# Refining a minibinder against a bacterial DUF4087 protein

This site on a bacterial DUF4087 domain-containing protein poses a problem of mixed chemistry. It is built largely from loops, with polar side chains and exposed backbone lying among prolines, valines and aromatic rings. A binder has to cover the nonpolar patches while compensating any polar group that it takes away from water.

Target sequence: MATSRPTAPQPPVQPQSPPQPIAQTSTSFETRCGWFSNPTPGNISLYDADREWIIGVQGGHQVATDWDWPNFAPDQWVVTNVGSYGYGCACMDVRTNPATGTINDIRNVRAQAIAICQQDPALNRWANLFP

Starting binder sequence, 90 residues: MSKELRLKPIYWEILVPDNPEILKEILEAVKEKYGVEPEALPLPSGRAIIRVRLPASEEEAEKRFEAVNKVLRKHGYELSSSLGSFEKLR

Predicted complex (target, then binder):
């Protein structure tokens, strides 16, 4: 009778993982305005004065709740790809996760004139993305 | 033909991993094969846009897509459409 299989569930040599940071999502909606970018299917971001905020990436984060796209007029949207993908200027009310740079909830989306984002000095760092 | 800026793309773009070796290979492949000057625009999210400031018909976009996808496959990625939604193969 051989019980050569070690089955002791023991072991301690591994230092435990670093403590996970507390997941931090914004607990209230805040208004953020900037470049609303959808260059390819399923890839959507808002570029505001602070950073790129991910609304959706293919195979990754997606806003889970229903939300409406900004209602862009023809002169408020720049087509950059076949299939009418592109960018515009928008404001929206959002809840964010700053640790991951993601938007988790969206409401009250509003299209704006392209010039508003073009002329906003807080958005100058994005000028090469949205000419 | 056509009319409004919304209906005519002003360039062609594709979204790829922000990896310097991949970006260099893609830029070389697009320039060599199609004679256009591409640019790579890194994004904060670990992705990059490859942009060509020459609009493409659907047929030409497919040719540019194939050039990029060939490089991506060598690095373990696959584009999921001619508009450049990529996924890791493994």
């Amino acid at each position: 009778m051989a019980t050569s299989r070690p089955t002791a569930p023991q072991p301690p040599v591994q230092p435990q993982s670093p403590p996970q940071p507390i997941a931090q999502t914004s607990t209230s909606f805040e208004t953020r305005c900037g470049w609303f970018s959808n260059p390819t299917p399923g890839n959507i971001s808002l570029y505001d004065a602070d950073r790129e905020w991910i609304i959706g990436v293919q195979g990754g984060h997606q806003v889970a709740t229903d939300w409406d796209w900004p209602n862009f007029a023809p002169d408020q949207w720049v087509v950059t790809n076949v299939g009418s993908y592109g960018y515009g200027c928008a404001c929206m009310d959002v809840r964010t996760n700053p640790a991951t740079g993601t938007i988790n909830d969206i409401r009250n989306v509003r299209a704006q004139a392209i010039a508003i984002c073009q002329q906003d000095p807080a958005l100058n760092r994005w000028a090469n993305l949205f000419p | 033909m056509s009319k409004e800026l919304r209906l005519k793309p002003i360039y062609w773009e594709i979204l790829v991993p922000d990896n310097p070796e991949i970006l260099k290979e893609i830029l070389e492949a697009v320039k060599e094969k199609y004679g256009v000057e591409p640019e790579a625009l890194p994004l904060p999210s670990g992705r990059a846009i490859i942009r060509v400031r020459l609009p493409a018909s659907e047929e030409e976009a497919e040719k540019r897509f194939e050039a990029v996808n060939k490089v991506l496959r060598k690095h373990g990625y696959e584009l999921s459409s001619s508009l450049g939604s990529f996924e890791k193969l493994r």

All structures and binding outcomes here are computed predictions, and none comes from an experiment.

At the start, the binder's first strand runs along the target loop from Val79 to Asn81. Its second and third strands, with the loop between them, face target Asn43, Glu52 and the helix bearing Trp126 and Leu129. A loop near its C terminus reaches target Pro41 and Gln58. Each variant is made from the current lead and compared with it, beginning with the starting design.

## E13L/S45A/R47A

With E13L/S45A/R47A, predicted affinity is far lower. In the lead, binder Glu13 hydrogen-bonds through its backbone to target Asn81, and binder Ser45 bonds to target Glu52. Binder Arg47 forms a salt bridge with that glutamate and a hydrogen bond with target Asn43. The variant cannot be placed reliably, plausibly because so much polar complementarity disappears at once.

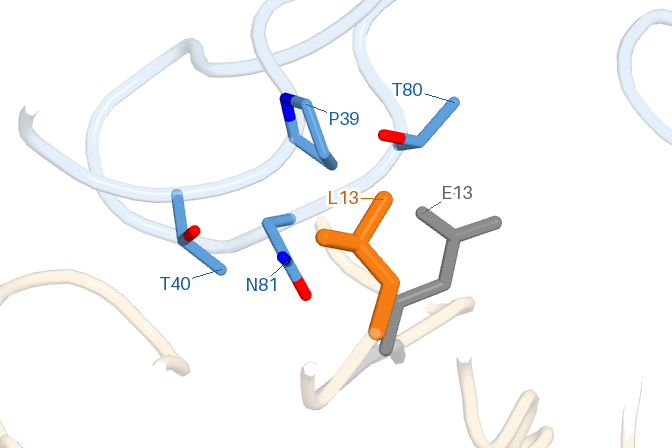
E13L overlaid on the earlier pose, with the old side chain gray, the new one orange, and target Pro39, Thr40, Thr80 and Asn81 blue. Each close-up shows one of several predicted models, with close polar atoms joined by dashes; a bond that most other predictions lack is treated as absent in the text.

## I10S/L41S/L43F

Computed binding goes down sharply for I10S/L41S/L43F. Binder Ile10 pairs its backbone with target Val79, while the second-strand leucines at 41 and 43 rest against target Leu129. No dependable pose emerges. Serine offers little nonpolar surface and phenylalanine may crowd the helix, but the effects cannot be separated.

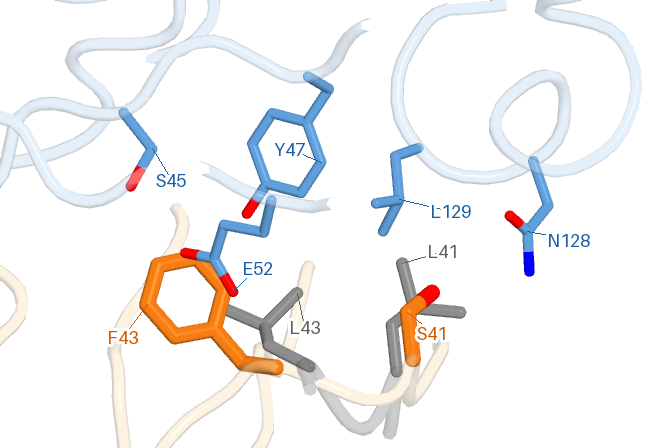
L43F and L41S superposed on the earlier pose, beside target Tyr47, Glu52, Asn128 and Leu129.

## R47L

R47L alone gives a poorer predicted binder. Leucine at this third-strand position can supply neither the arginine's hydrogen bond to target Asn43 nor its charge pairing with target Glu52. The binding mode becomes uncertain, which suggests that the polar tip helps locate the binder.

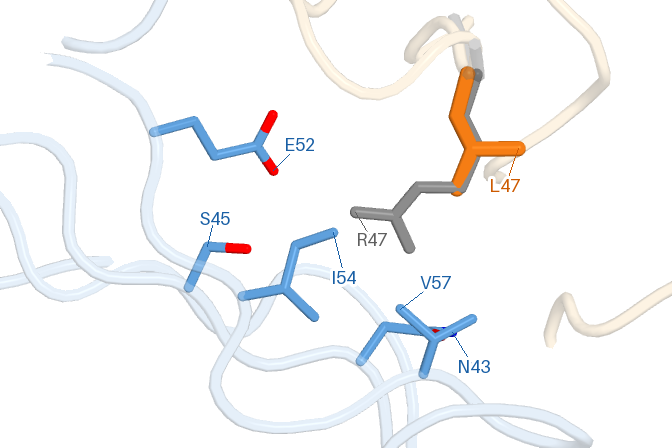
R47L with target Asn43, Glu52, Ile54 and Val57.

## R6I/E13M/R51M

Predicted affinity decreases greatly with R6I/E13M/R51M. Binder Arg6 has no stable target contact, but Arg51, on the third strand, donates hydrogen bonds to the backbone of target Asn128 and Leu129. Methionine cannot do that. This may explain why no clear pose remains, although binder Glu13 is also replaced.

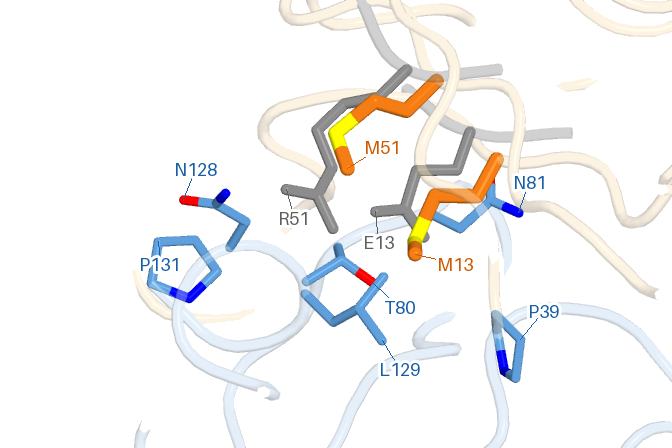
E13M and R51M near target Thr80, Asn81, Asn128 and Leu129.

## L5M/E13N/L83G

For L5M/E13N/L83G, computed binding goes down. Binder Leu5 makes no lasting contact, whereas binder Leu83 nestles among target Pro41, Val82 and Tyr85. Glycine removes that side chain and probably loosens the loop, while binder position 13 becomes shorter and neutral. The pose is too uncertain to show which matters more.

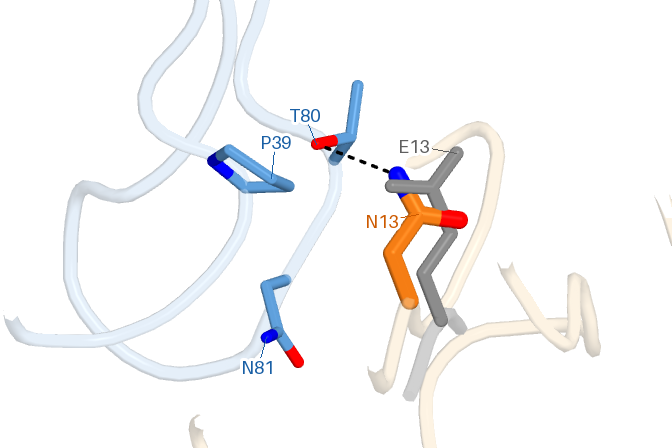
E13N beside target Pro39, Thr80 and Asn81.

## L15I/F65W/F86Y

L15I/F65W/F86Y is a better predicted binder and becomes the current lead. On the first strand, Ile15 lies against target Asn43, as leucine did. Binder positions 65, in the second helix, and 86, in the fifth strand, have no steady target partner before or after.

The pose shifts, settling binder Glu13 against target Thr80 and Asn81. Binder Pro9 leaves target Asn81, and binder Ile10 loses its backbone bond to target Val79. The reseating may account for the gain, but no single substitution can be credited.

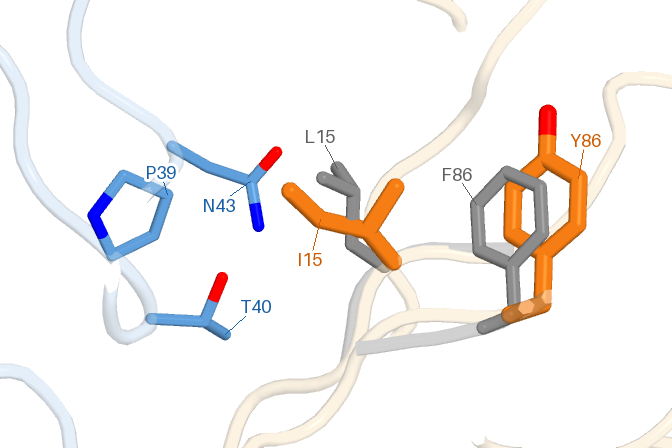
L15I and F86Y with target Pro39, Thr40 and Asn43.

## R51N

Predicted affinity is much lower with R51N. In the new lead, binder Arg51 hydrogen-bonds to the backbone of target Leu129, and without it the complex has no well-defined arrangement. Asparagine can also donate hydrogen bonds, so arginine's reach or positive charge probably matters.

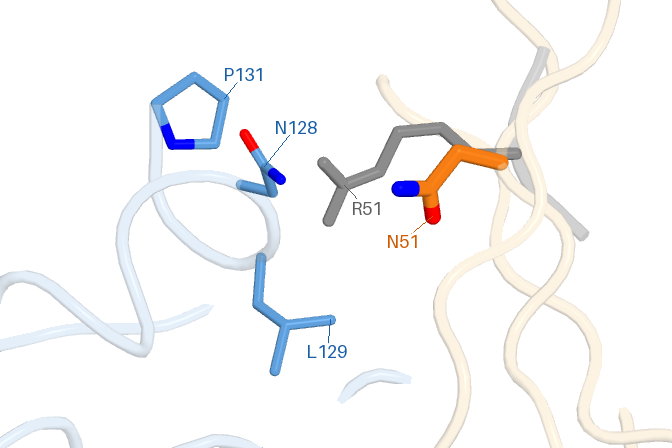
R51N laid over the earlier pose, facing target Asn128, Leu129 and Pro131.

## I15A/R51Y/L83A

The I15A/R51Y/L83A variant is a far poorer predicted binder. The alanines trim binder Ile15, which meets target Asn43, and binder Leu83, which now only grazes target Thr40, Pro41 and Gln58. There is no trustworthy pose, and given R51N, losing the arginine could be explanation enough.

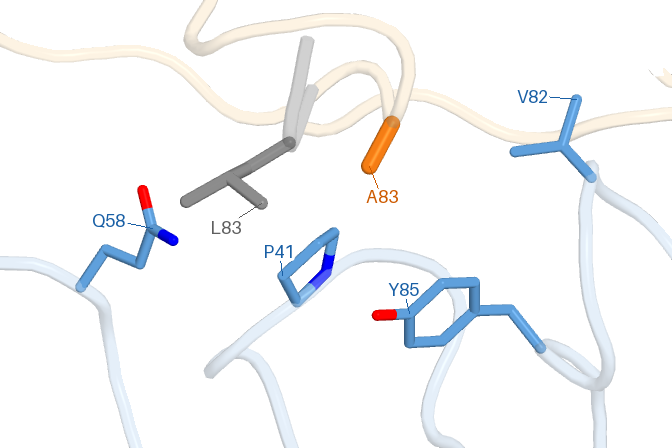
L83A among target Pro41, Gln58, Val82 and Tyr85.

## Y11T

With Y11T, predicted affinity decreases. Both tyrosine and threonine at this first-strand position lean on target Thr80, so the contacts do not explain the loss.

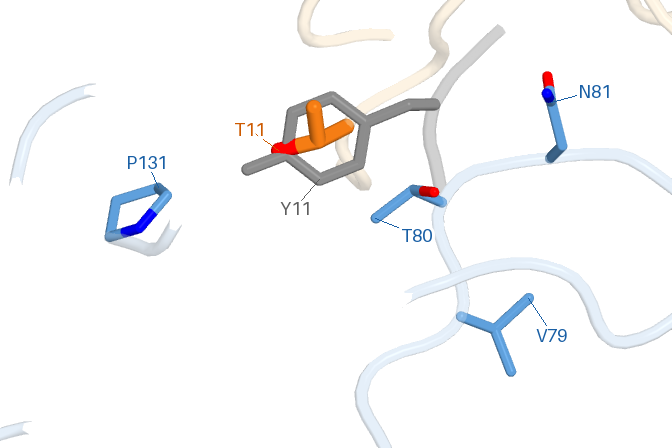
Y11T next to target Val79, Thr80, Asn81 and Pro131.

## Y11E/L43T/S81N

Computed binding goes up with Y11E/L43T/S81N, and all three substitutions carry forward. Binder Glu11 only brushes target Thr80, Asn81 and Val82, where tyrosine sat against the threonine. Binder Thr43 likewise trades firm contact with target Leu129 for light contact with target Tyr47, Glu52 and Leu129. The binder's own Asn81 has no regular partner, while its Arg47 gains contact with target Val57. Polar side chains may suit these positions, but the source of the gain is unresolved.

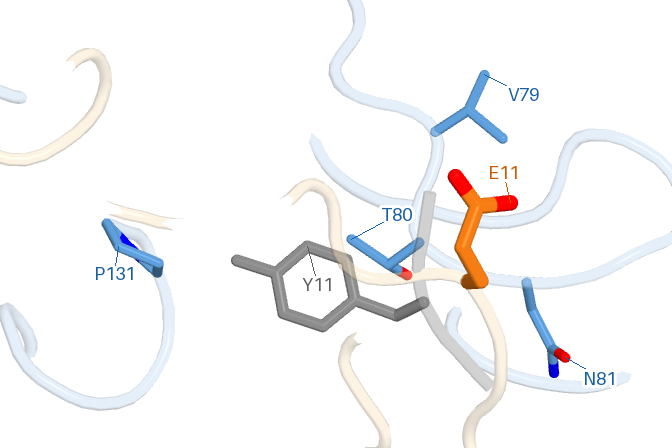
Y11E alongside target Val79, Thr80, Asn81 and Pro131.

## W12F/P44T/L83I

Predicted affinity decreases steeply for W12F/P44T/L83I. Binder Phe12 meets target Val82, whereas tryptophan skimmed target Thr80 and Asn81. Binder Thr44 keeps proline's contact with target Trp126 and now hydrogen-bonds to target Glu52, and binder Ile83 rests on target Pro41. Nothing in these contacts accounts for the drop, though losing proline's rigidity might cost the loop its shape.

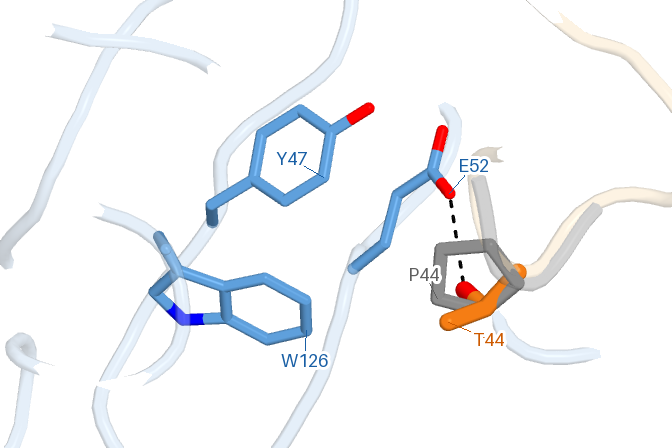
P44T with target Tyr47, Glu52 and Trp126.

## E13F/I15L/W65E

E13F/I15L/W65E makes a much poorer predicted binder. Binder Phe13 keeps the backbone bond to target Asn81 but loses glutamate's hydrogen bond to target Thr80. Binder Leu15 retains target Asn43 and gives up target Pro39. Binder Trp65 reaches target Val82 in the current lead, which glutamate does not, and binder Arg51 loses its bond to target Leu129. Any of these losses could contribute.

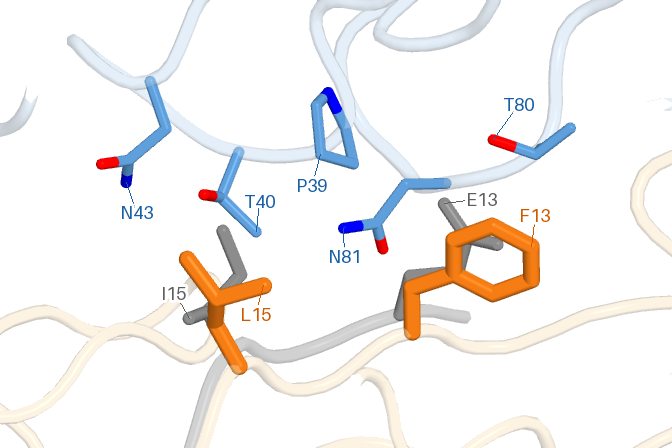
E13F and I15L near target Pro39, Asn43, Thr80 and Asn81.

## E4Y/L41F/R47Q

With E4Y/L41F/R47Q, computed binding goes down a long way. Binder Glu4 has no persistent contact, but binder Leu41 sits against target Leu129, and binder Arg47 bonds to target Asn43 while lying on target Val57. No credible pose results. A shorter, neutral residue at binder position 47 is a reasonable suspect, consistent with R47L, though the bulky phenylalanine may also interfere.

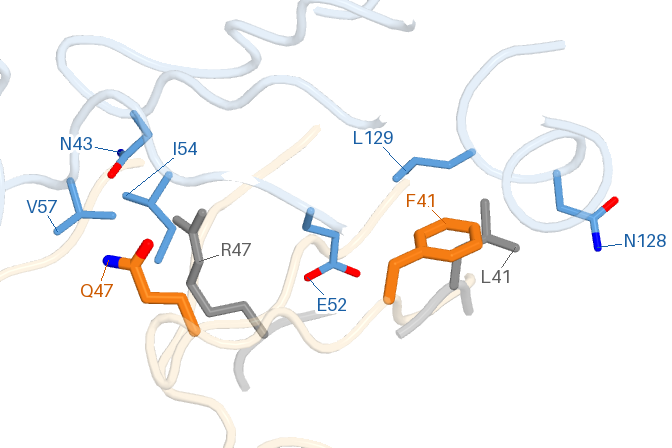
R47Q and L41F with target Asn43, Glu52, Val57 and Leu129.

## L89P

Predicted affinity is lower for L89P. Neither residue, next to the binder's C terminus, engages the target consistently, so the contacts offer no explanation. Proline's backbone restrictions could act indirectly.

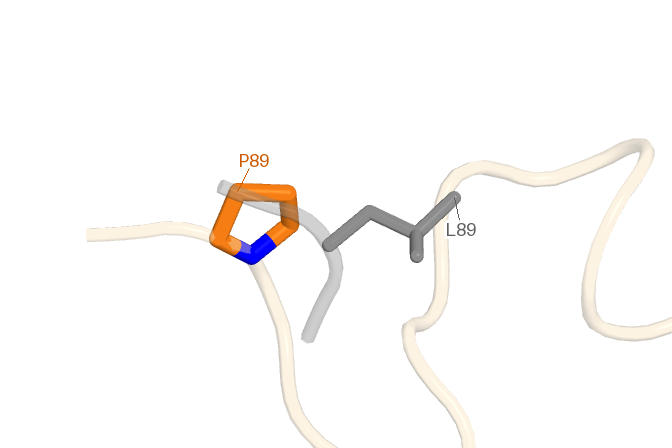
L89P with the old binder superposed on the new pose and no target residue near enough to draw.

## E13N/R51D/S85V

E13N/R51D/S85V has far lower predicted affinity. In the lead, binder Glu13 bonds to target Thr80, binder Arg51 to the backbone of target Asn128 and Leu129, and binder Ser85 touches target Gln58. The variant finds no convincing placement. Aspartate cannot donate to backbone carbonyls and should repel them, making R51D a likely contributor.

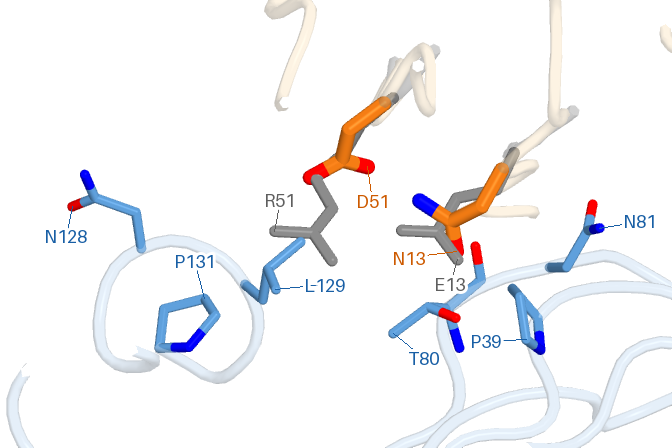
E13N and R51D overlaid on the earlier pose, with target Thr80, Asn81, Asn128 and Leu129.

## I15N/L41V/S82N

Computed binding goes down heavily with I15N/L41V/S82N. Binder Ile15 covers target Pro39 and Asn43, binder Leu41 meets target Leu129, and binder Ser82 just reaches target Gln58. The new pose is unreliable, but making one aliphatic side chain polar and shortening another plausibly erodes the nonpolar contact.

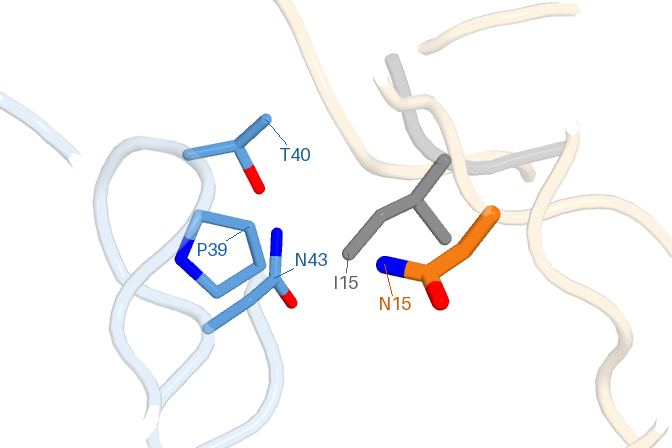
I15N beside target Pro39, Thr40 and Asn43.

## E13D

With E13D, predicted affinity decreases sharply. Binder Asp13 still hydrogen-bonds to target Thr80 and Asn81, and adds backbone pairing with the threonine, but no longer lies snugly against it. Elsewhere, binder Ile15 gains target Thr40, binder Leu83 gains target Asn81 and Val82, and binder Ser85 loses target Gln58. Since the charge is unchanged, length seems to matter: the shorter side chain may keep its bonds only through a less favorable fit.

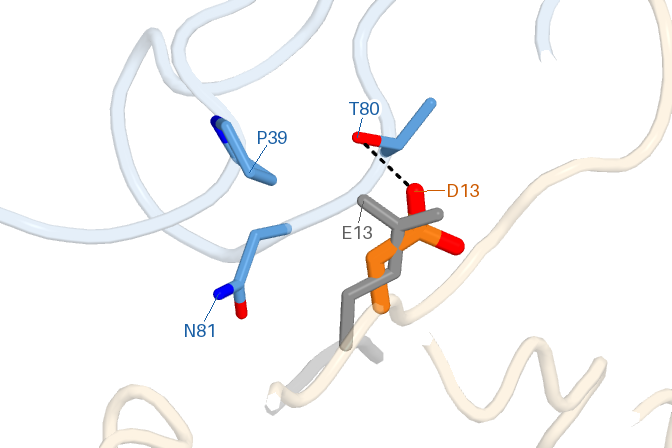
E13D with target Pro39, Thr80 and Asn81.

## L83I

L83I on its own is a poorer predicted binder. Leucine lightly touches target Thr40 and Pro41, whereas isoleucine settles against target Pro41, Val82 and Tyr85, and binder Ser85 gains a hydrogen bond to target Asn43. These added contacts leave the result unexplained. Perhaps branching close to the backbone strains the loop.

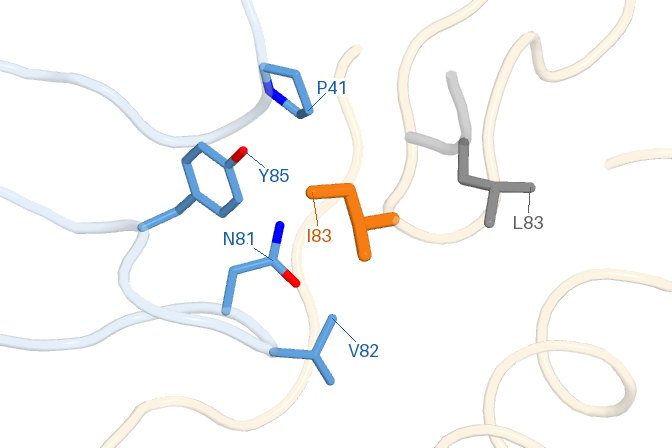
L83I with the old binder laid over the new pose, near target Pro41, Asn81, Val82 and Tyr85.

## W12H

Predicted affinity increases with W12H, which becomes the current lead. On the first strand, tryptophan's glancing contact with target Thr80 and Asn81 gives way to histidine resting on target Val82, and binder Ile15 gains target Thr40. A smaller ring may fit better here. Phenylalanine reaches the same valine in W12F/P44T/L83I, but the accompanying substitutions obscure its effect.

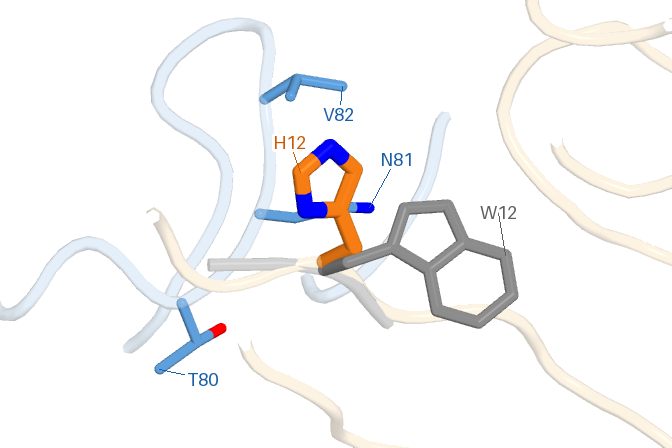
W12H next to target Thr80, Asn81 and Val82.

## Y11E/W12H/L15I/L43T/F65W/S81N/F86Y

The best design overall carries these seven substitutions. Its predicted affinity is far higher than that of the starting design, and its interface is modelled with confidence.

Final binder sequence: MSKELRLKPIEHEIIVPDNPEILKEILEAVKEKYGVEPEALPTPSGRAIIRVRLPASEEEAEKRWEAVNKVLRKHGYELSNSLGSYEKLR

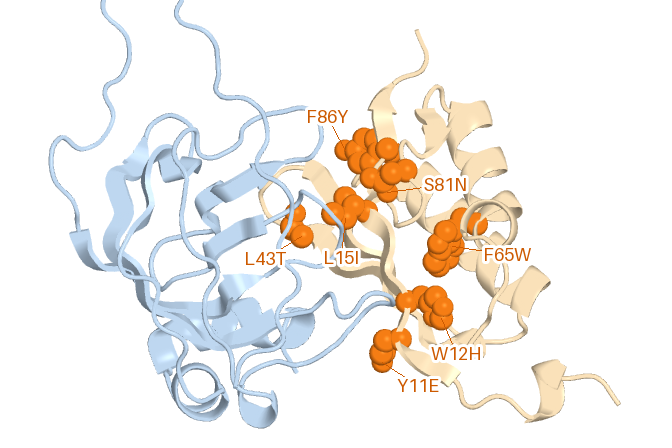
The final complex, with the target pale blue, the binder pale orange, and side chains that differ from the start as orange spheres.

## What this target wants from a binder

The predictions favor long polar side chains as anchors. These are binder Glu13 against target Thr80 and Asn81, binder Arg47 at target Asn43 and Val57, and binder Arg51 reaching the backbone of target Leu129. Each is supported by a single substitution that lowers predicted affinity, and no variant replacing any of them improves on its lead.

Around these, the models favor histidine at binder position 12 against target Val82, and leucine over isoleucine at binder position 83 against target Pro41. The best design also places binder Ile15 on target Thr40 and Asn43, binder Leu41 on target Leu129, and the binder's Pro44–Ser45 loop by target Glu52 and Trp126. Evidence for those, as for binder Glu11 and Thr43, comes only from combined substitutions.

The predictions argue against shortening or neutralizing the anchors, against threonine at binder position 11 or proline at 89, and more tentatively against trimming the aliphatic contacts. They also discourage trusting a substitution because it looks conservative or adds contacts: E13D and L83I do both, and computed binding goes down with each.